User: What surface does the binder cover on this target, the cyanobacterial 3-hydroxyacyl-[acyl-carrier-protein] dehydratase FabZ?

Target: MSTVTEVNNKGANAPASTEDKLGDSNTSTSENKTIFTVEEIQKLLPHRYPFALVDRITDYVPGKQAVGIKNVTFNEPHFQGHFPGQPIMPGVLIVEAMAQVGGVVMTQLPEYEGGLFVFAGIDKVRFHRQVVPGDQLVMTLELLWVKRRRFGKMQGRAEVDGQLAAKGELMFSLIN

Starting minibinder: GGSSSSYFRFMKYLLMALDLLSAAEYLEQNGINNEKKFKSIRKRAKSIRKDFADDNPEERRMFEDFVSKIERILERRRS

The predicted pose of the binder on its target:
């Protein structure tokens, strides 16, 4: 059997690209890395259950843009209270999910390696449709500018089935 | 209007508090002993607490819970 080759491919019998291709320090994104698993995101961002809101980065351009997804499921803790009998994802958590996608770009800027960027503000936020269990959020965060000392601003857009669900400008601040 | 203005103000401060808590927990759990970063987190937490002036008891309670957790982490560092 070709098991040696498959096993020697370092994940041939697992969802296999979960190995070195996805989480290793030599994936500094200097060349071709465009996809991040949740494990790789957790190495970059501090957010943990129940506020780890990005399931995957699906496209990534260093210093410029990230696209991430969140699968919205009924089994999320905020649906206990928002709203009984009518589960709707809170707008605040949609914005937080977008911020986490943006954080993948911010935390990997070369001059800020090792720094933590945290949410610092929002502007021009608009919500265009409700987001409910069964939806997949597709979130695009594009870097607008960074001031070297502490601030970054990103344009954010969240879509479901190609329909705009939310948009806004998100500001990030470096924790020194 | 006015209710949506209050909602966005609540959203801003809640998200800032949540992210500061996440940052503090991350530094503590990974043993990152960086006084400058903890001092910055403390300063920002004090600032948002001072600026948060909402008469809604539930919003205030949620906000205070996040800030209290941040302070507990910072206190463990001092001891």
């Amino acid at each position: 059997m070709s098991t040696v080759t498959e096993v020697n491919n370092k994940g041939a019998n697992a969802p296999a690209s979960t190995e070195d291709k996805l989480g290793d320090s030599n994936t500094s994104t200097s060349e071709n890395k465009t996809i991040f698993t949740v494990e790789e995101i957790q190495k970059l961002l501090p957010h943990r259950y129940p506020f780890a809101l990005v399931d995957r980065i699906t496209d990534y351009v260093p210093g410029k843009q990230a696209v991430g997804i969140k699968n919205v499921t009924f089994n999320e803790p905020h649906f206990q209270g928002h709203f009984p009998g009518q589960p709707i994802m809170p707008g605040v958590l949609i914005v937080e999910a977008m911020a986490q996608v943006g954080g993948v770009v911010m935390t990997q800027l070369p001059e800020y390696e090792g720094g933590l960027f945290v949410f610092a503000g929002i502007d021009k936020v608009r919500f265009h449709r409700q987001v409910v269990p069964g939806d997949q959020l597709v979130m695009t965060l594009e870097l607008l500018w960074v001031k070297r000392r502490r601030f970054g601003k990103m344009q954010g857009r969240a879509e479901v089935d190609g329909q705009l669900a939310a948009k806004g400008e998100l500001m990030f601040s470096l924790i020194n | 209007g006015g209710s949506s203005s209050s909602y966005f103000r609540f959203m801003k401060y809640l998200l800032m508090a949540l992210d500061l808590l996440s940052a503090a927990e991350y530094l503590e759990q990974n043993g990152i002993n960086n006084e400058k970063k903890f001092k910055s987190i403390r300063k920002r937490a004090k600032s948002i607490r001072k600026d948060f002036a909402d008469d809604n008891p539930e919003e205030r309670r949620m906000f205070e819970d996040f800030v209290s957790k941040i302070e507990r982490i910072l206190e463990r560092r001092r001891s």

Expert: It covers a largely nonpolar stretch of helix, strands and loops. The binder's first helix lies across target Val92, Val95, Glu96 and Phe119, while its second meets target Ile175 and Asn176. All structures and binding effects here are computed, not measured.

User: If lysine 36 to arginine and serine 40 to histidine go into the binder, is the complex more or less stable?

Expert: About equally stable, by prediction. His40 rests on target Ile175 and hydrogen-bonds to the Asn176 backbone, but Arg36 only grazes Asn176, and binder Arg44 loses a hydrogen bond. These may cancel, and the starting design remains the template.

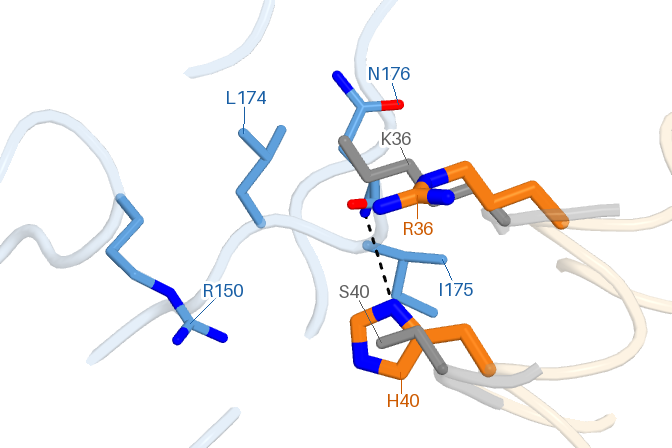
Lysine 36 to arginine and serine 40 to histidine near Ile175 and Asn176, with old side chains gray, new ones orange and target residues blue. Dashes in these pictures mark polar contacts in a single prediction; a bond that most other predictions lack is treated as absent in the text.

User: If we make phenylalanine 8 to glutamate and arginine 44 to lysine, do we lose affinity?

Expert: No, we gain predicted affinity, and this variant becomes the template. In the first helix, Phe8 lay against target Val125; Glu8 hydrogen-bonds to that residue's backbone and touches Ile122. In the second, Lys44 keeps arginine's contacts with target Ser173 and Ile175 but loses the bond to Leu174. Neither replacement can be credited alone.

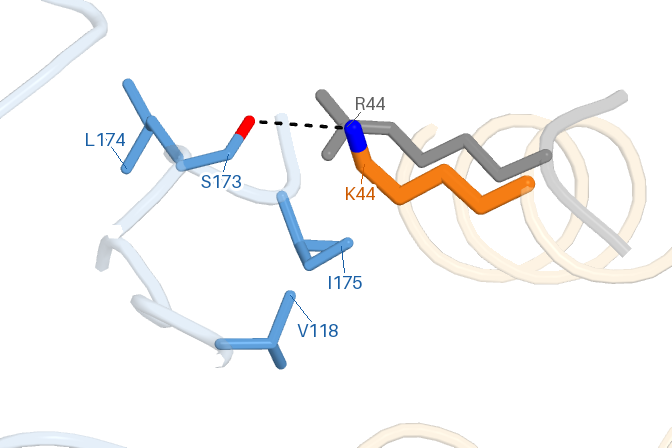
Arginine 44 to lysine beside target Ser173, Leu174 and Ile175.

User: Weaker or stronger: the binder with leucine 14 to phenylalanine and serine 40 to glutamine?

Expert: Stronger in the model, so both are carried forward. Phe14 extends leucine's contact with target Val92 to Leu93, and Gln40 settles against target Ile175, which serine hardly reached. Binder Tyr7 also gains a hydrogen bond to the target's Val92 backbone. Fuller coverage of nonpolar surface may explain the gain.

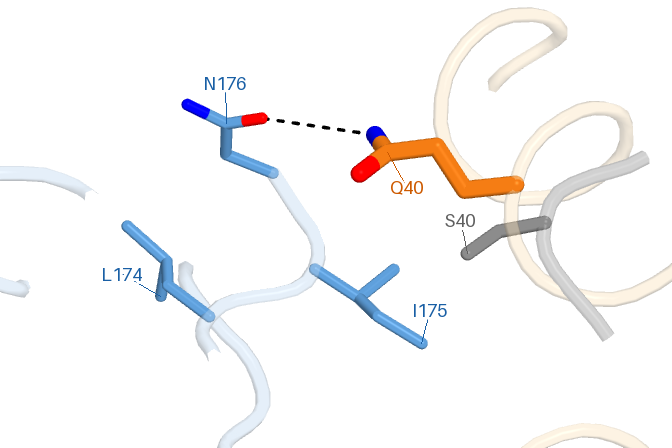
Serine 40 to glutamine near target Ile175 and Asn176.

User: What do tyrosine 26 to aspartate and lysine 37 to arginine do to the stability of the complex?

Expert: They lower its predicted stability, so the template stays. Asp26 still touches target Pro46 and adds a salt bridge to Arg48, while Arg37 loses lysine's contact with target Leu116. An exposed salt bridge may not repay the loss of an aromatic ring and some packing.

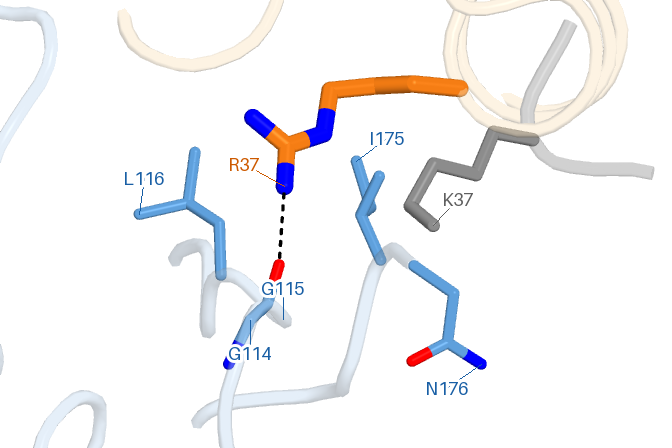
Lysine 37 to arginine near target Gly114, Leu116 and Ile175.

User: Do leucine 18 to threonine and lysine 69 to glutamate cost affinity?

Expert: Yes, computed affinity falls, and both are dropped. Leu18 spans target Phe51 and Glu96, whereas the shorter, polar threonine reaches only Phe51. That is the likelier cause, since position 69, in the binder's third helix, has no lasting target contact either way.

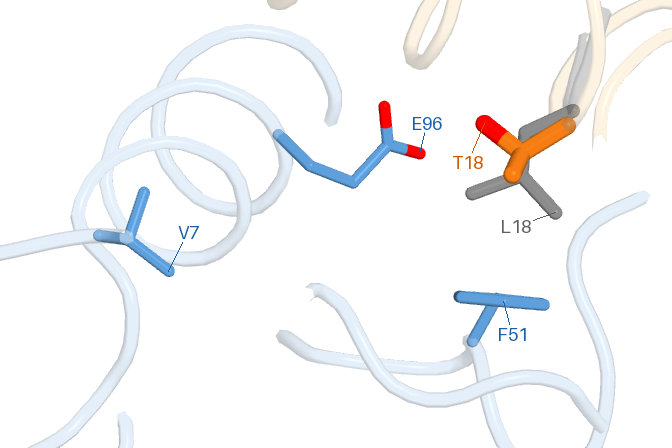
Leucine 18 to threonine beside target Phe51 and Glu96.

User: Is binding weaker or stronger with aspartate 19 to serine and glutamine 29 to glutamate?

Expert: Stronger, as predicted, making this the new template. Asp19 hydrogen-bonded to target His47 but sat near the similarly charged Glu96. Neutral serine gives up the His47 bond and keeps the one to the target's Phe119 backbone, probably relieving repulsion. Glu29, now just brushing target Arg48, may also contribute.

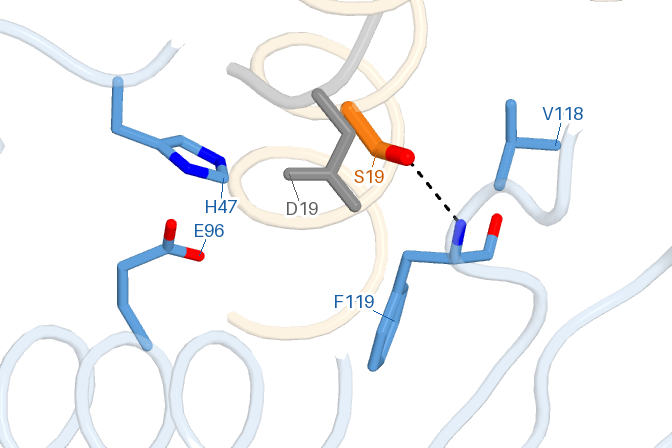
Aspartate 19 to serine among target His47, Glu96, Val118 and Phe119.

User: Would tyrosine 7 to histidine and phenylalanine 14 to tryptophan make the complex more or less stable?

Expert: It is modelled as about equally stable, and the template is unchanged. Trp14 meets the same target residues as phenylalanine: Phe51, Val92 and Leu93. His7 loses tyrosine's hydrogen bonds to the target backbone at Gly91 and Val92, so either those matter little or the larger ring compensates.

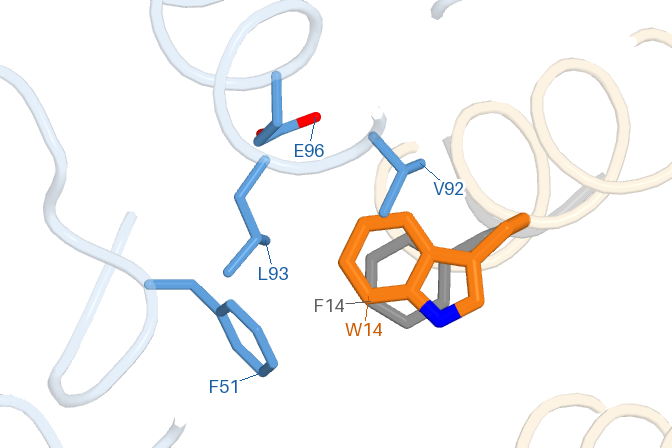
Phenylalanine 14 to tryptophan beside target Phe51, Val92 and Leu93.

User: With serine 19 to glycine and lysine 37 to tyrosine, do we lose affinity?

Expert: Yes, predicted affinity falls, so neither is kept. Gly19 loses serine's hold on target Val118 and Phe119, and glycine tends to loosen a helix. Tyr37 trades contact with target Asn176 for Leu116. Either could be responsible.

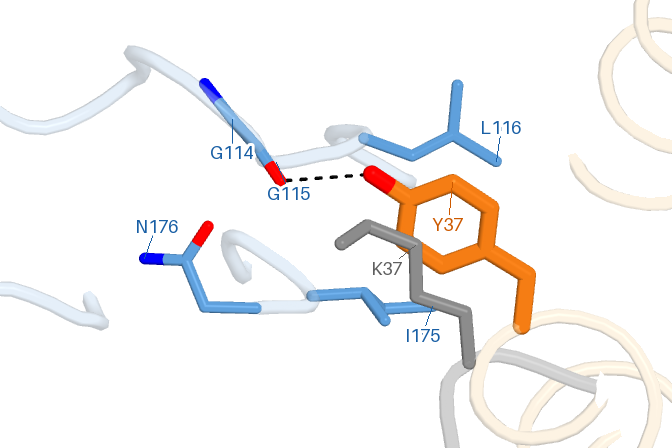
Lysine 37 to tyrosine near target Leu116, Ile175 and Asn176.

User: Weaker or stronger with leucine 15 to glutamate and alanine 23 to proline?

Expert: Far weaker by prediction, with no reliable binding arrangement, so the template stands. Leu15 nestles against target Val95, Glu96 and Phe119, where glutamate would bury a charge beside another acid. Ala23 only skims target Leu116 and Val118, but proline there probably disrupts the binder's first helix.

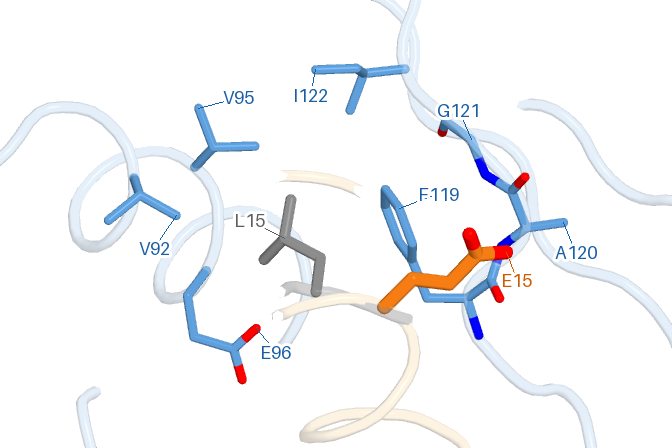
Leucine 15 to glutamate near target Val95, Glu96 and Phe119, with the variant overlaid on the earlier design's pose.

User: Is the complex more or less stable with tyrosine 26 to methionine and lysine 37 to tyrosine?

Expert: Less stable in the calculation, and the variant is set aside. Met26 touches target Pro46, whereas tyrosine in this template rests on Leu116. Tyr37 picks up Leu116 but loses lysine's contact with target Asn176 and its bond to the Gly114 backbone. The two effects can't be separated.

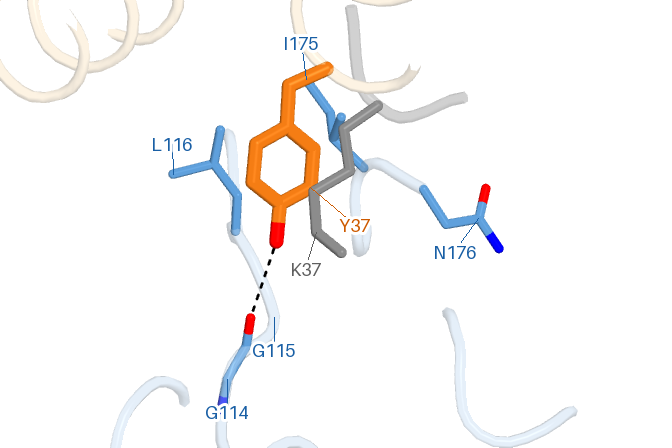
Lysine 37 to tyrosine beside target Gly114, Leu116 and Asn176.

User: Do we give up affinity with leucine 15 to valine and lysine 37 to tyrosine?

Expert: Yes, modelled affinity drops, so we keep the template. Val15 still meets target Glu96 and Phe119 but falls short of Val95, perhaps leaving a gap. Tyr37 keeps lysine's contacts here and adds target Leu116. It has appeared in several weaker variants, though never alone, so its share is uncertain.

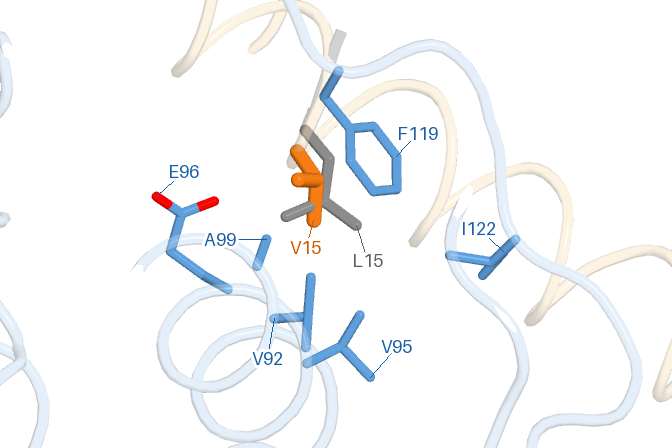
Leucine 15 to valine near target Val95, Glu96 and Phe119.

User: Weaker or stronger: lysine 37 to methionine with aspartate 51 to glutamate?

Expert: Stronger, the predictions say, and both join the template. Met37 stays against target Ile175 and Asn176 but loses the bond to Gly114. A flexible, uncharged chain may suit the nonpolar Ile175. Binder position 51 has no persistent target contact, though glutamate could help by favoring the helix.

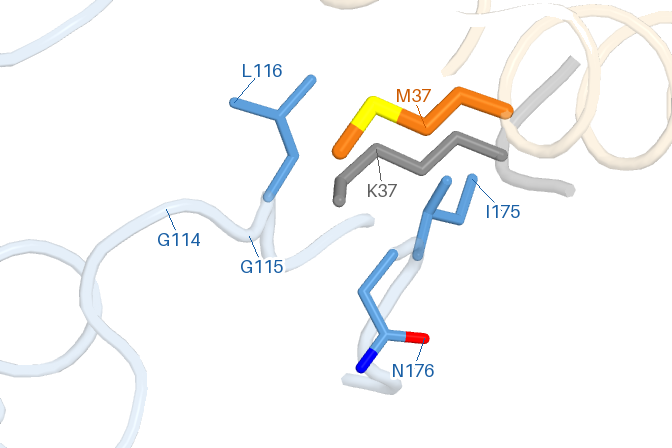
Lysine 37 to methionine beside target Ile175 and Asn176.

User: If leucine 15 to tyrosine and leucine 18 to valine go in, is the complex more or less stable?

Expert: Much less stable by prediction, with no dependable pose, so both are discarded. Tyrosine may be too bulky for Leu15's place among target Val92, Val95, Glu96 and Phe119. Valine may be too short to span target Phe51 and Glu96 as Leu18 does.

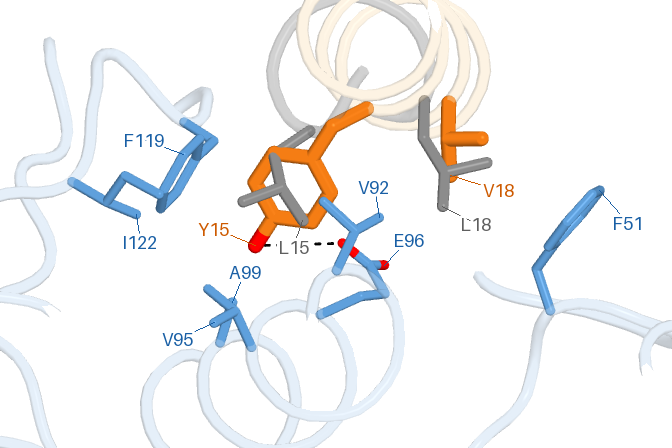
Leucine 15 to tyrosine and leucine 18 to valine near target Phe51, Val95, Glu96 and Phe119.

User: If we make serine 19 to isoleucine and glutamine 40 to phenylalanine, does affinity suffer?

Expert: Yes, predicted affinity falls sharply and no convincing complex forms, so the template holds. Isoleucine cannot supply serine's side-chain hydrogen bonding and may crowd target Val118 and Phe119. Phenylalanine might fit poorly where Gln40 meets target Ile175, but without a pose these are guesses.

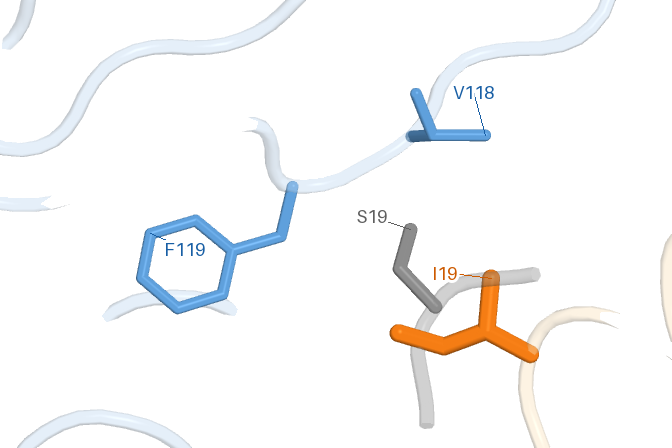
Serine 19 to isoleucine beside target Val118 and Phe119.

User: Is the binder weaker or stronger with alanine 23 to methionine and leucine 27 to phenylalanine?

Expert: Weaker, as computed, and neither is retained. Met23 presses on target Leu116 and Val118, which alanine only skimmed, and Phe27 keeps leucine's contact with Leu116. Meanwhile binder Leu15 loses touch with target Val92, hinting that the added bulk shifts the helix.

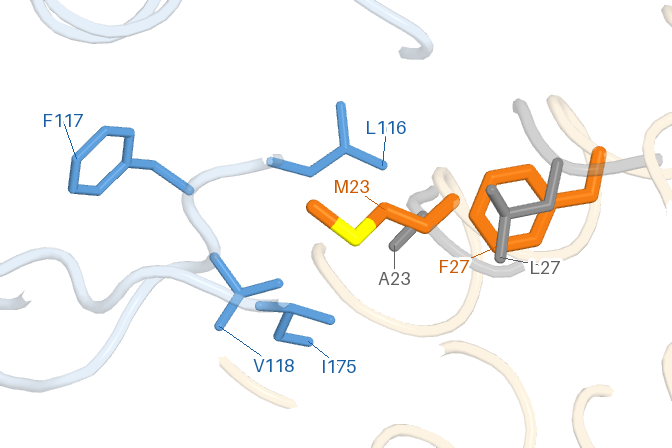
Alanine 23 to methionine and leucine 27 to phenylalanine near target Leu116 and Val118.

User: Which design comes out best, and what does this target want?

Expert: The template carrying Glu8, Phe14, Ser19, Glu29, Met37, Gln40, Lys44 and Glu51 is best. It is predicted to bind far better than the start, with a confidently modelled interface.

Final design: GGSSSSYERFMKYFLMALSLLSAAEYLEENGINNEKMFKQIRKKAKSIRKEFADDNPEERRMFEDFVSKIERILERRRS

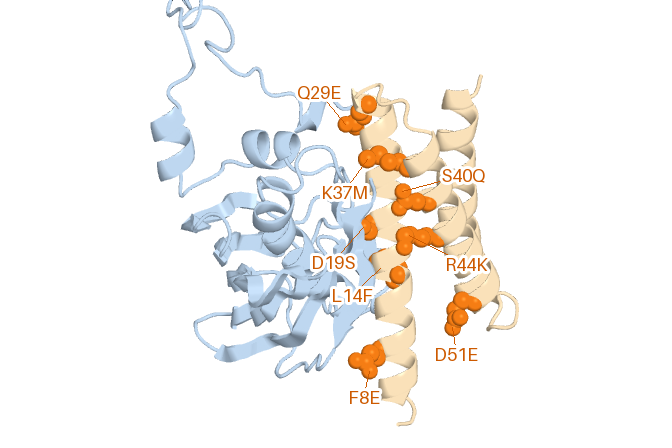
The whole final complex, with the target pale blue, the binder pale orange and side chains that differ from the start as orange spheres.

The predictions favor a first helix with a well-fitted nonpolar face: binder Met11 and an aromatic residue at 14 over target Val92, Leu15 against target Val95 and Phe119, and Leu18 against target Phe51. Binder position 19 seems to need a small, neutral side chain that hydrogen-bonds to the target's Phe119 backbone, as serine does.

Farther along, they favor binder Ala23, with Tyr26 and Leu27 covering target Leu116 and Glu29 forming a salt bridge to target Arg48. From the second helix, the flexible Met37, Gln40 and Lys44 surround target Ile175.

Since replacements came in pairs, individual preferences are inferred. The predictions argue against acids near target Glu96, resizing binder Leu15 or shortening Leu18, glycine or proline within the first helix, added bulk at binder positions 19 and 23, and tyrosine at 37.